Tuning a minibinder against a ribonuclease HI family protein

The target is a ribonuclease HI family protein from Undibacterium, possibly a single domain of it.

Target sequence: MKNKSALPDADWHAAFDGSCSPNPGRCRIAGVLRHLPTGESFQWARNAGEGDSSDAEYQALIALLREMERHYQAGQSVRIQGDSQVVIQDVLGTASRPAAVLAAYREEAQAILSRFPHWQLRWVPRHRNQEADQLLRQPA

The binder is an 82-residue minibinder that starts as: MRIEILIRPGDSLFRYSRPDPDISERAAIEIAIRRARHMARAEFGPVRARVESIEDRPDHIEIDFKVLNVDETLRAIIRFDR

Here is the predicted structure of the unmutated complex.
Amino acid sequence: MKNKSALPDADWHAAFDGSCSPNPGRCRIAGVLRHLPTGESFQWARNAGEGDSSDAEYQALIALLREMERHYQAGQSVRIQGDSQVVIQDVLGTASRPAAVLAAYREEAQAILSRFPHWQLRWVPRHRNQEADQLLRQPA
Amino acid sequence: MRIEILIRPGDSLFRYSRPDPDISERAAIEIAIRRARHMARAEFGPVRARVESIEDRPDHIEIDFKVLNVDETLRAIIRFDR
Repeated sequence: MKNKSALPDADWHAAFDGSCSPNPGRCRIAGVLRHLPTGESFQWARNAGEGDSSDAEYQALIALLREMERHYQAGQSVRIQGDSQVVIQDVLGTASRPAAVLAAYREEAQAILSRFPHWQLRWVPRHRNQEADQLLRQPA
Repeated sequence: MRIEILIRPGDSLFRYSRPDPDISERAAIEIAIRRARHMARAEFGPVRARVESIEDRPDHIEIDFKVLNVDETLRAIIRFDR
């Protein structure tokens, strides 16, 4: 059950997903960005080069953040979800030992996030991230 | 009404959607054209999107565009919500 009373419901709900098949191998990324007051939405899927699943998930997050920059207006809030614990813990600074290989991604994501005064980034299980997951599966 | 715009450059998908239950068909067409042009500039840089056709269908309106200077196309669809 979701909390209906949250006065700071985000103005934007966003989801990202990335995967590589094989892993490591060819990566794809997808994203969904929705403005809750109007129902406006933006969706994308594309190839994201070679890498492992963390490369794909971080690239998906960063692509989502860049798309948010195109639409963000001062005072708005953003709720972001994804199904990668590795990426979400890394960008939030809650990993016990940050991986050096992720440092460039982390710095870029954190720089973009610093431009939004009100954001949340949450992990969700894959079955609660199906909109983004289904976009990844669309044919290339 | 719902305005949908889809661009498929190469292996990529970009889709925009906007529900707007209270506007007229004429207003929806104007918004779709403006949004499609904005979307083309966001995806392809300083380009222009020219309307090639506007066609009425039983449950939607289709607007086809040619994106000049990059040999791409896009389509806006205005669906009636009922």

The site centers on a target strand running from G39 to N47, flanked by R28, the helix residues R70 and L135, and the tail ending at A140. The binder lays its second strand alongside, with residues 13, 15 and 17 making backbone hydrogen bonds to target A45, Q43 and S41. Plausible as they may seem, the structures and binding effects described here are all predictions, not measurements.

Every mutation is in the binder, and each variant is built on and compared with the current lead, the best design so far.

1. Binder D11 hydrogen-bonds to target N47 and rests on A140, Y16 hydrogen-bonds to target E40 and packs against E40 and F42, and P19 lies on target G39. What does D11→A + Y16→F + P19→M do? Result: It is predicted to destabilize the complex greatly. A11 makes a backbone hydrogen bond to target R28, F16 keeps only the packing, and M19 finds no steady partner. The lost side-chain hydrogen bonds probably outweigh a new salt bridge from binder R18 to target E40.

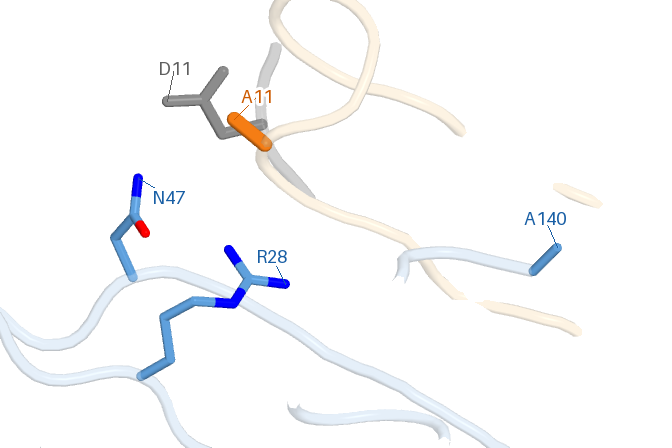
D11→A near target R28, N47 and A140, with the old side chain gray, the new one orange and target residues blue. These views use one predicted model apiece and draw its polar contacts as dashes; the text follows the consensus of the predictions, so the two can differ.

2. Binder S17 pairs its backbone with target S41. How does S17→P fare? Result: The modelled interaction gets much weaker, and no reliable binding pose emerges. Proline has no backbone NH to donate and fits poorly in a sheet, which likely disrupts the pairing.

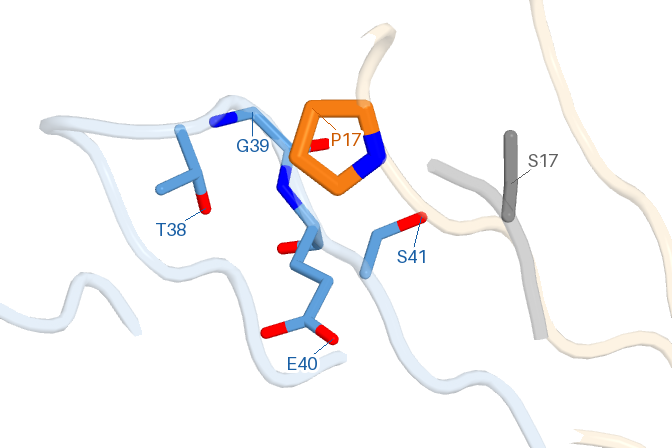
S17→P laid onto the earlier design's pose, beside target T38, G39, E40 and S41.

3. Toward the strand's other end, binder L13 pairs with the backbone of target A45. What follows from L13→P? Result: The variant is expected to be a weaker binder. P13 loses that bond and only grazes target Q43, W44 and A45, while binder R15 loses its side-chain contacts with Q43. Proline again seems to loosen the joined strands.

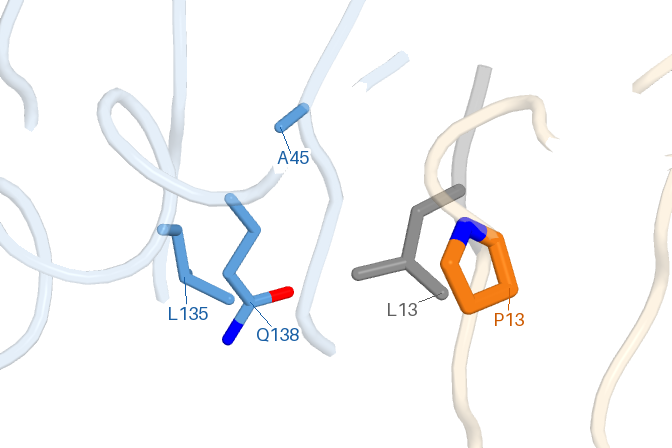
L13→P with target A45, L135 and Q138.

4. Binder F14 packs against target W44. What happens with F14→K? Result: It is predicted to boost binding, and the variant becomes the current lead. K14 merely brushes target Q43 and W44, so the contacts do not explain the gain. An aromatic ring appears dispensable here.

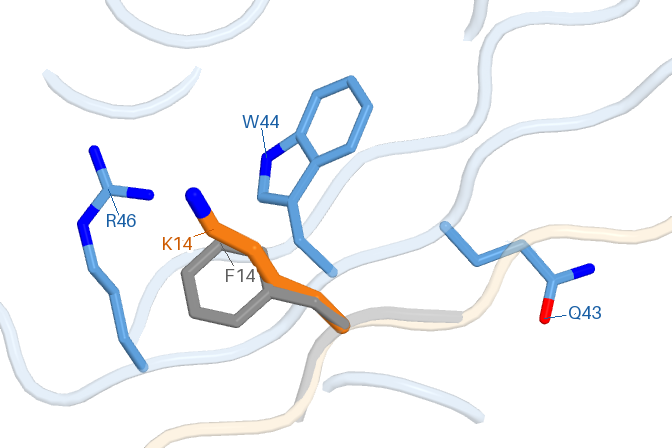
F14→K with target Q43, W44 and R46.

5. In the loop before the strand, binder D11 hydrogen-bonds to target N47. What is the effect of D11→V? Result: It is expected to reduce affinity. V11 pairs with N47 through the backbone, and binder G10 gains a backbone bond to target R28. These apparently cannot replace aspartate's polar side chain.

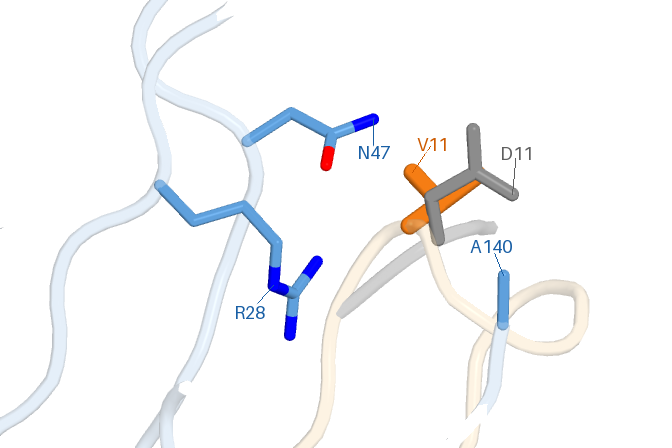
D11→V with target R28, N47 and A140.

6. Binder L13 and S17 pair with target A45 and S41, while P19 rests on target T38 and G39. Where does L13→P + S17→P + P19→T lead? Result: Binding is predicted to diminish sharply, with no trustworthy pose. Each new proline is unfavorable alone, so broken strand pairing is the likely cause, and the role of T19 cannot be judged.

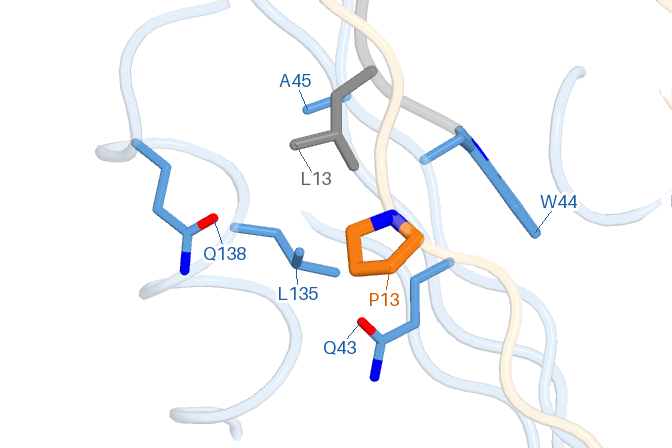
L13→P in the variant laid onto the earlier design's pose, with target Q43, W44, A45, L135 and Q138.

7. Binder S12 lightly touches target A45, R46 and A140, L13 pairs with target A45, and R15 engages target Q43 through both backbone and side chain. What does S12→N + L13→F + R15→I bring? Result: It is predicted to stabilize the complex, and all three mutations carry into the current lead. N12 packs on target R46 and hydrogen-bonds to the backbone of N47. F13 keeps the pairing and settles against target W44, A45 and L135, while I15 retains just the backbone bond. A ring covering that nonpolar patch plausibly helps, though the credit cannot be divided.

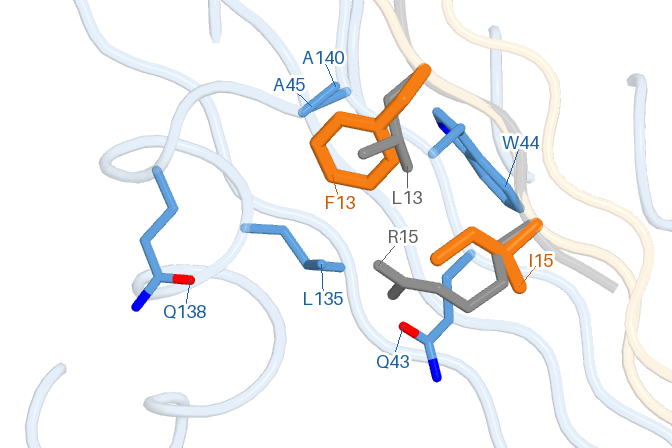
L13→F and R15→I with target Q43, W44, A45, L135, Q138 and A140.

8. Binder F13 covers that patch, and Y16 engages target E40 and F42. Binder K14 now packs on target W44 and forms a salt bridge with E67, though it lies near the like-charged R70. How does F13→I + K14→E + Y16→T compare? Result: A far weaker binder is expected. I13 keeps only its backbone bond, E14 puts a negative charge near target E67, and T16 touches F42 but loses E40. Lost packing and charge repulsion could both contribute.

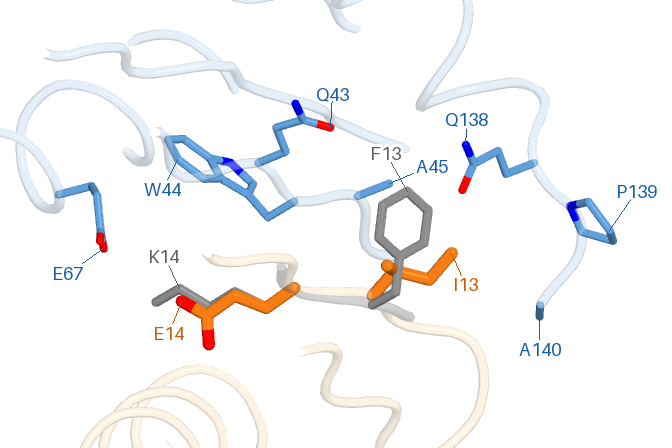
F13→I and K14→E with target Q43, W44, A45, E67 and A140.

9. Binder F13 packs on target W44, A45 and L135, I15 pairs with target Q43, and Y16 hydrogen-bonds to target E40. What comes of F13→M + I15→L + Y16→F? Result: The modelled interaction gets weaker. M13 keeps the same partners and L15 adds packing on Q43, but F16 lacks the hydroxyl that bonds to E40. That loss is one possible cause; methionine's flexibility and leucine's lower preference for strands are others.

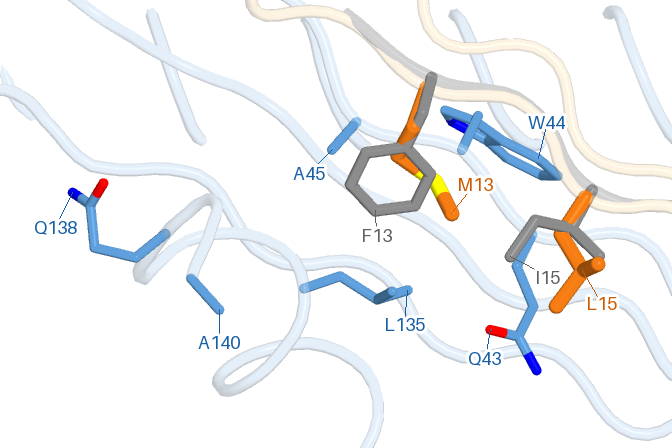
F13→M and I15→L with target Q43, W44, A45 and L135.

10. Binder L6 and P9, in the first strand, and A42, in the first helix, have no steady contact with the target. What does L6→K + P9→Q + A42→V do? Result: It is expected to enhance affinity, making this variant the current lead. K6 reaches target A140, while Q9 and V42 still lack steady contacts. On the binder helix, R35 now packs on target F42, and H38 packs against and hydrogen-bonds to target R70. A small shift of the helix may broaden the interface, but no one mutation can be credited.

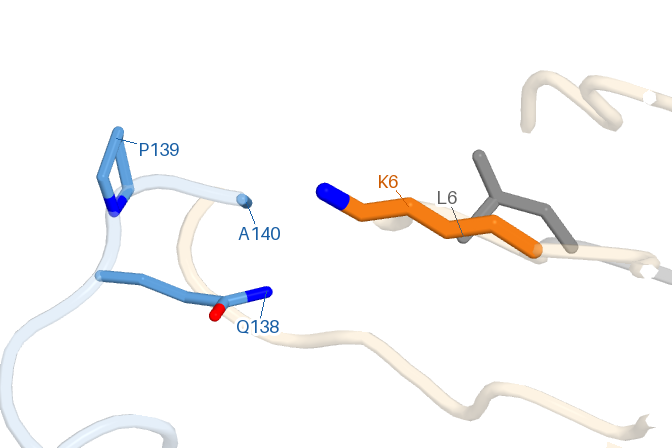
L6→K with target Q138, P139 and A140.

11. Binder R8 rests on target A140, R34 has no steady partner, and H38 engages target R70. What about R8→T + R34→E + H38→Y? Result: Predicted binding is about the same, and the current lead stays. T8 still packs on A140, E34 stays free, and Y38 reproduces histidine's contacts. The preserved contacts may explain the tie, even with binder R35 now near the like-charged target R70.

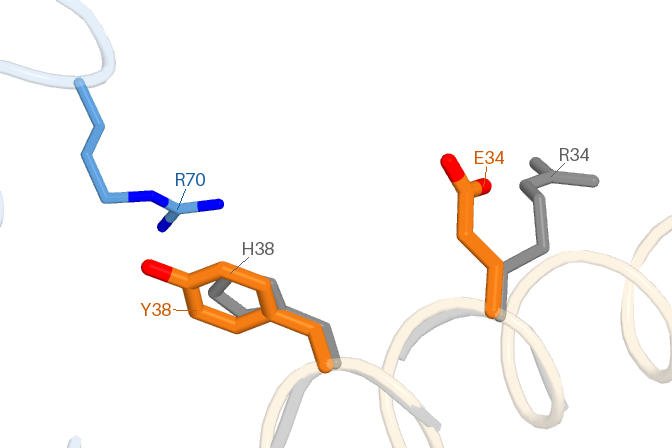
H38→Y and R34→E with target R70.

12. Binder G10 grazes target A140, D11 hydrogen-bonds to target R28 and N47, and N12 packs on target R46 while bonding to the N47 backbone. How does G10→N + D11→E + N12→L turn out? Result: It is predicted to destabilize the complex. N10 and E11 make backbone bonds to R28 and N47 respectively, and L12 keeps only the packing. Binder E43 gains a salt bridge to target R46, but binder R8 and F13 leave A140. Short polar side chains seem to fit this turn better.

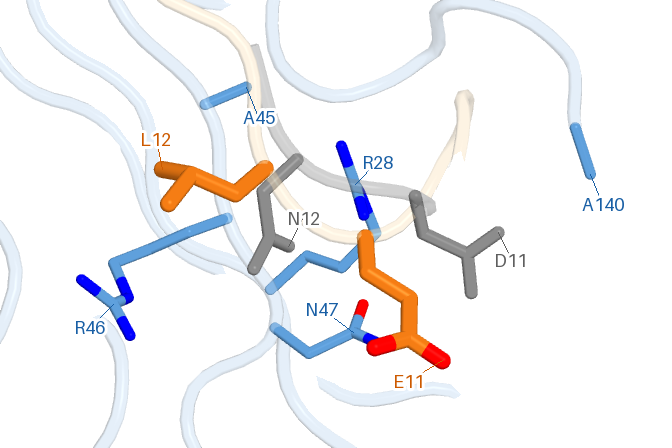
D11→E and N12→L with target R28, A45, R46, N47 and A140.

13. In the current lead, binder F13 packs against target W44, A45, L135, Q138 and A140, while I15 and S17 pair with target Q43 and S41. What results from F13→S + I15→K + S17→Q? Result: Affinity is expected to fall steeply. The backbone pairing survives, and K15 and Q17 add hydrogen bonds to Q43 and S41, but S13 packs only on A140. The added polar contacts probably cannot make up for the uncovered patch.

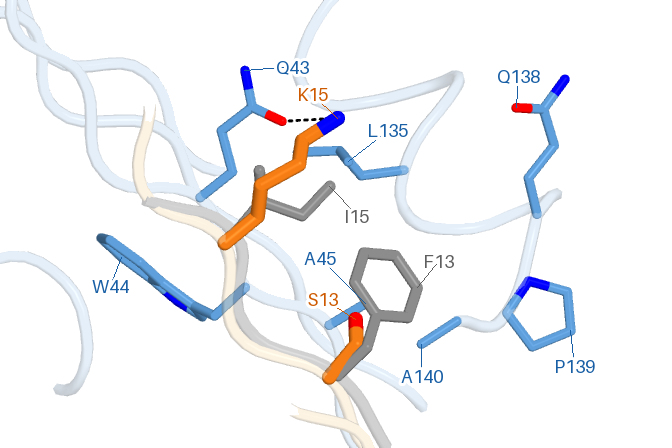
F13→S and I15→K with target Q43, W44, A45, L135 and A140.

14. Binder F13 fills the patch by target L135, Y16 engages target E40 and F42, and R35 also lies on F42. What is the effect of F13→L + Y16→F + R35→Y? Result: The modelled interaction becomes much weaker. L13 retains only its backbone bond, F16 keeps F42 but loses E40, and Y35 hardly reaches F42. All three are hydrophobic, which suggests that shape and reach matter beyond greasiness.

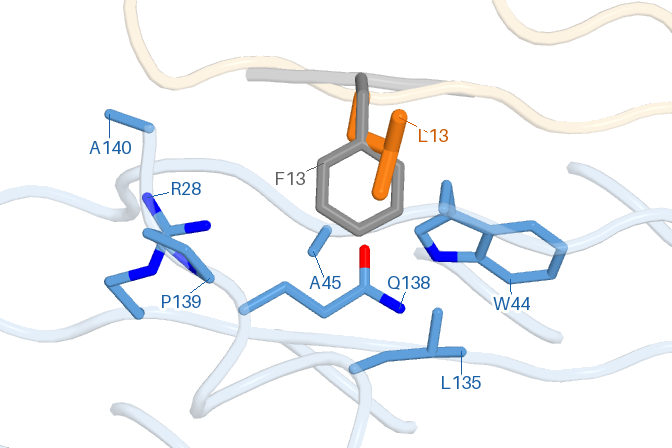
F13→L with target W44, A45, L135, Q138 and A140.

15. Binder K6 touches target A140, N12 engages target R46 and N47, and H38 engages target R70. How does K6→L + N12→S + H38→D fare? Result: It is predicted to diminish binding. L6 and D38 have no steady contacts, and S12 keeps R46 but loses the bond to N47. Aspartate forms no salt bridge with R70, perhaps because it is too short, and any of these losses could matter.

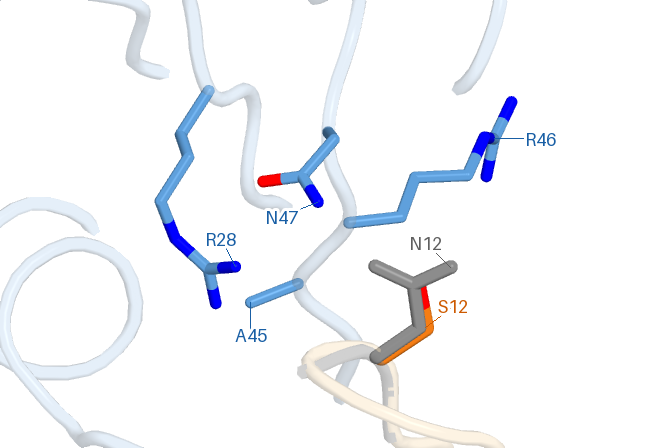
N12→S with target R28, A45, R46 and N47.

16. Binder H38 packs against and hydrogen-bonds to target R70. What does H38→Y do alone? Result: Expected affinity is essentially unchanged, so histidine stays. Y38 makes both kinds of contact, suggesting that either polar ring suits this arginine.

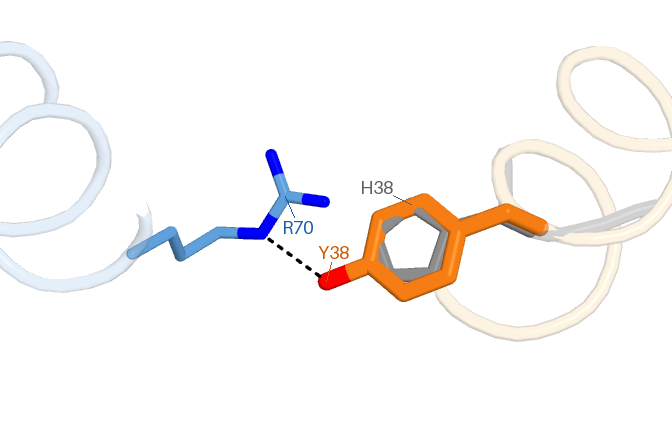
H38→Y with target R70.

17. Binder R2 hydrogen-bonds to the backbone of target G39, K6 touches target A140, and Y16 engages target E40 and F42. What follows from R2→H + K6→Q + Y16→N? Result: This is expected to be a much weaker binder. H2 and Q6 lose their partners. N16 still bonds to E40, touches F42 and adds a bond to the target S41 backbone, yet binder P19 and R35 slip off target G39 and F42. A hydrogen bond at 16 may not suffice without the ring, though the other mutations cloud that reading.

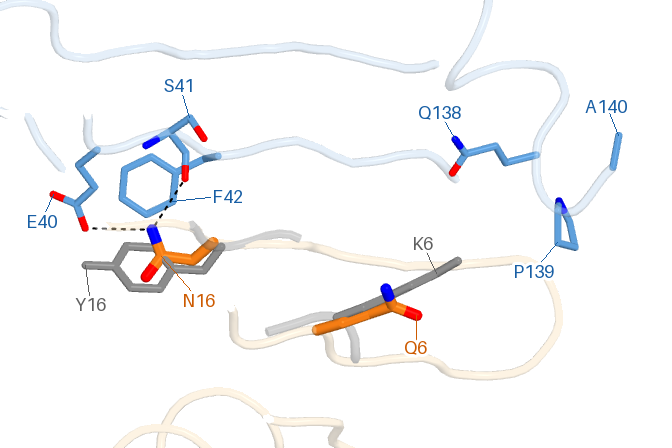
Y16→N and K6→Q with target E40, S41, F42 and A140.

18. Binder F13 sits among target W44, A45, L135, Q138 and A140. What happens with F13→R? Result: It is predicted to destabilize the complex severely. R13 holds on to A45 and hydrogen-bonds to the backbones of L135 and Q138, but loses most of the packing and brings a positive charge near target R28. Repulsion and poorer coverage of the patch are the likely costs.

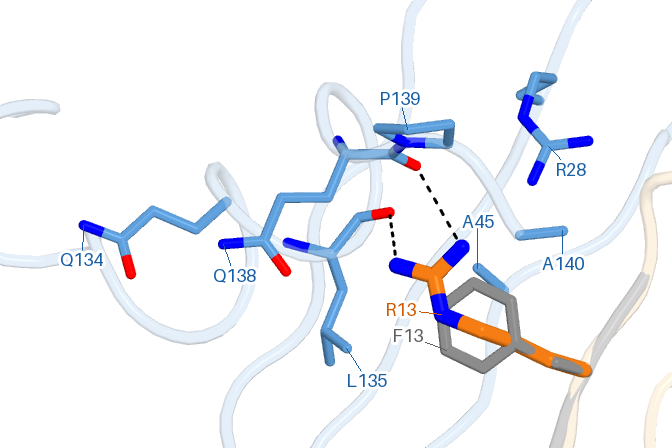
F13→R with target R28, A45, L135, Q138 and A140.

19. With binder F13 in that same setting, how does F13→Y compare? Result: The modelled interaction is about as strong, and phenylalanine stays. Y13 packs on target A45, L135, Q138 and A140 and hydrogen-bonds to Q138 and the L135 backbone. Those gains may offset the lost W44 packing and the lost bond from binder D11 to target N47.

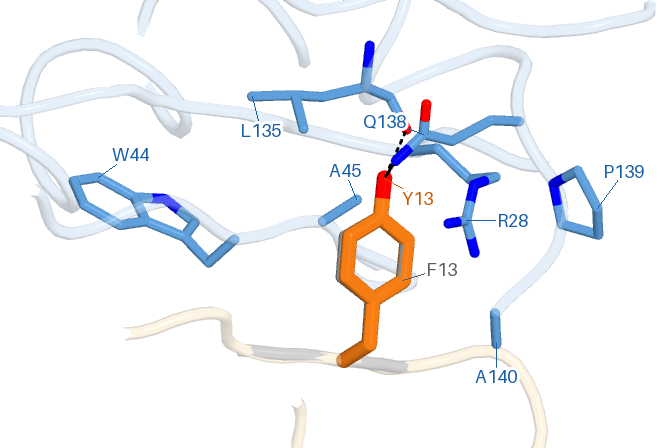
F13→Y with target R28, W44, A45, L135, Q138 and A140.

The best design overall is variant 10, carrying L6→K + P9→Q + S12→N + L13→F + F14→K + R15→I + A42→V. Its interface is modelled with confidence, and it is expected to bind far more strongly than the starting design.

Final sequence: MRIEIKIRQGDNFKIYSRPDPDISERAAIEIAIRRARHMARVEFGPVRARVESIEDRPDHIEIDFKVLNVDETLRAIIRFDR

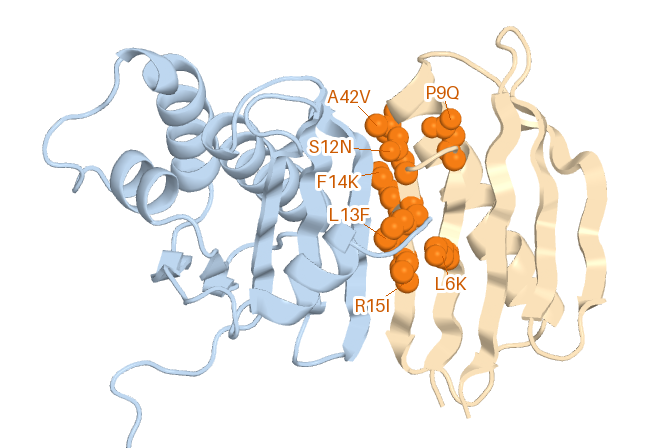
The whole final complex, with the target pale blue, the binder pale orange and side chains that differ from the start as orange spheres.

For this target, the predictions favor an unbroken binder strand whose positions 13, 15 and 17 pair with target A45, Q43 and S41. Position 13 does best with phenylalanine or tyrosine against the patch around target A45 and L135. They also favor aspartate at 11 near target N47, and lysine over phenylalanine at 14. Asparagine at 12 and tyrosine at 16, which combine packing with hydrogen bonds to target N47 and E40 respectively, look worth keeping, although neither is tested alone. At the edges, histidine or tyrosine at 38 suits target R70, and the best design has long side chains at 2, 6 and 35 reaching target G39, A140 and F42.

The predictions argue against proline at 13 or 17, arginine at 13 and valine at 11. From combined mutations, they also caution against small or aliphatic residues at 13, a negative charge at 14 and the loss of tyrosine at 16.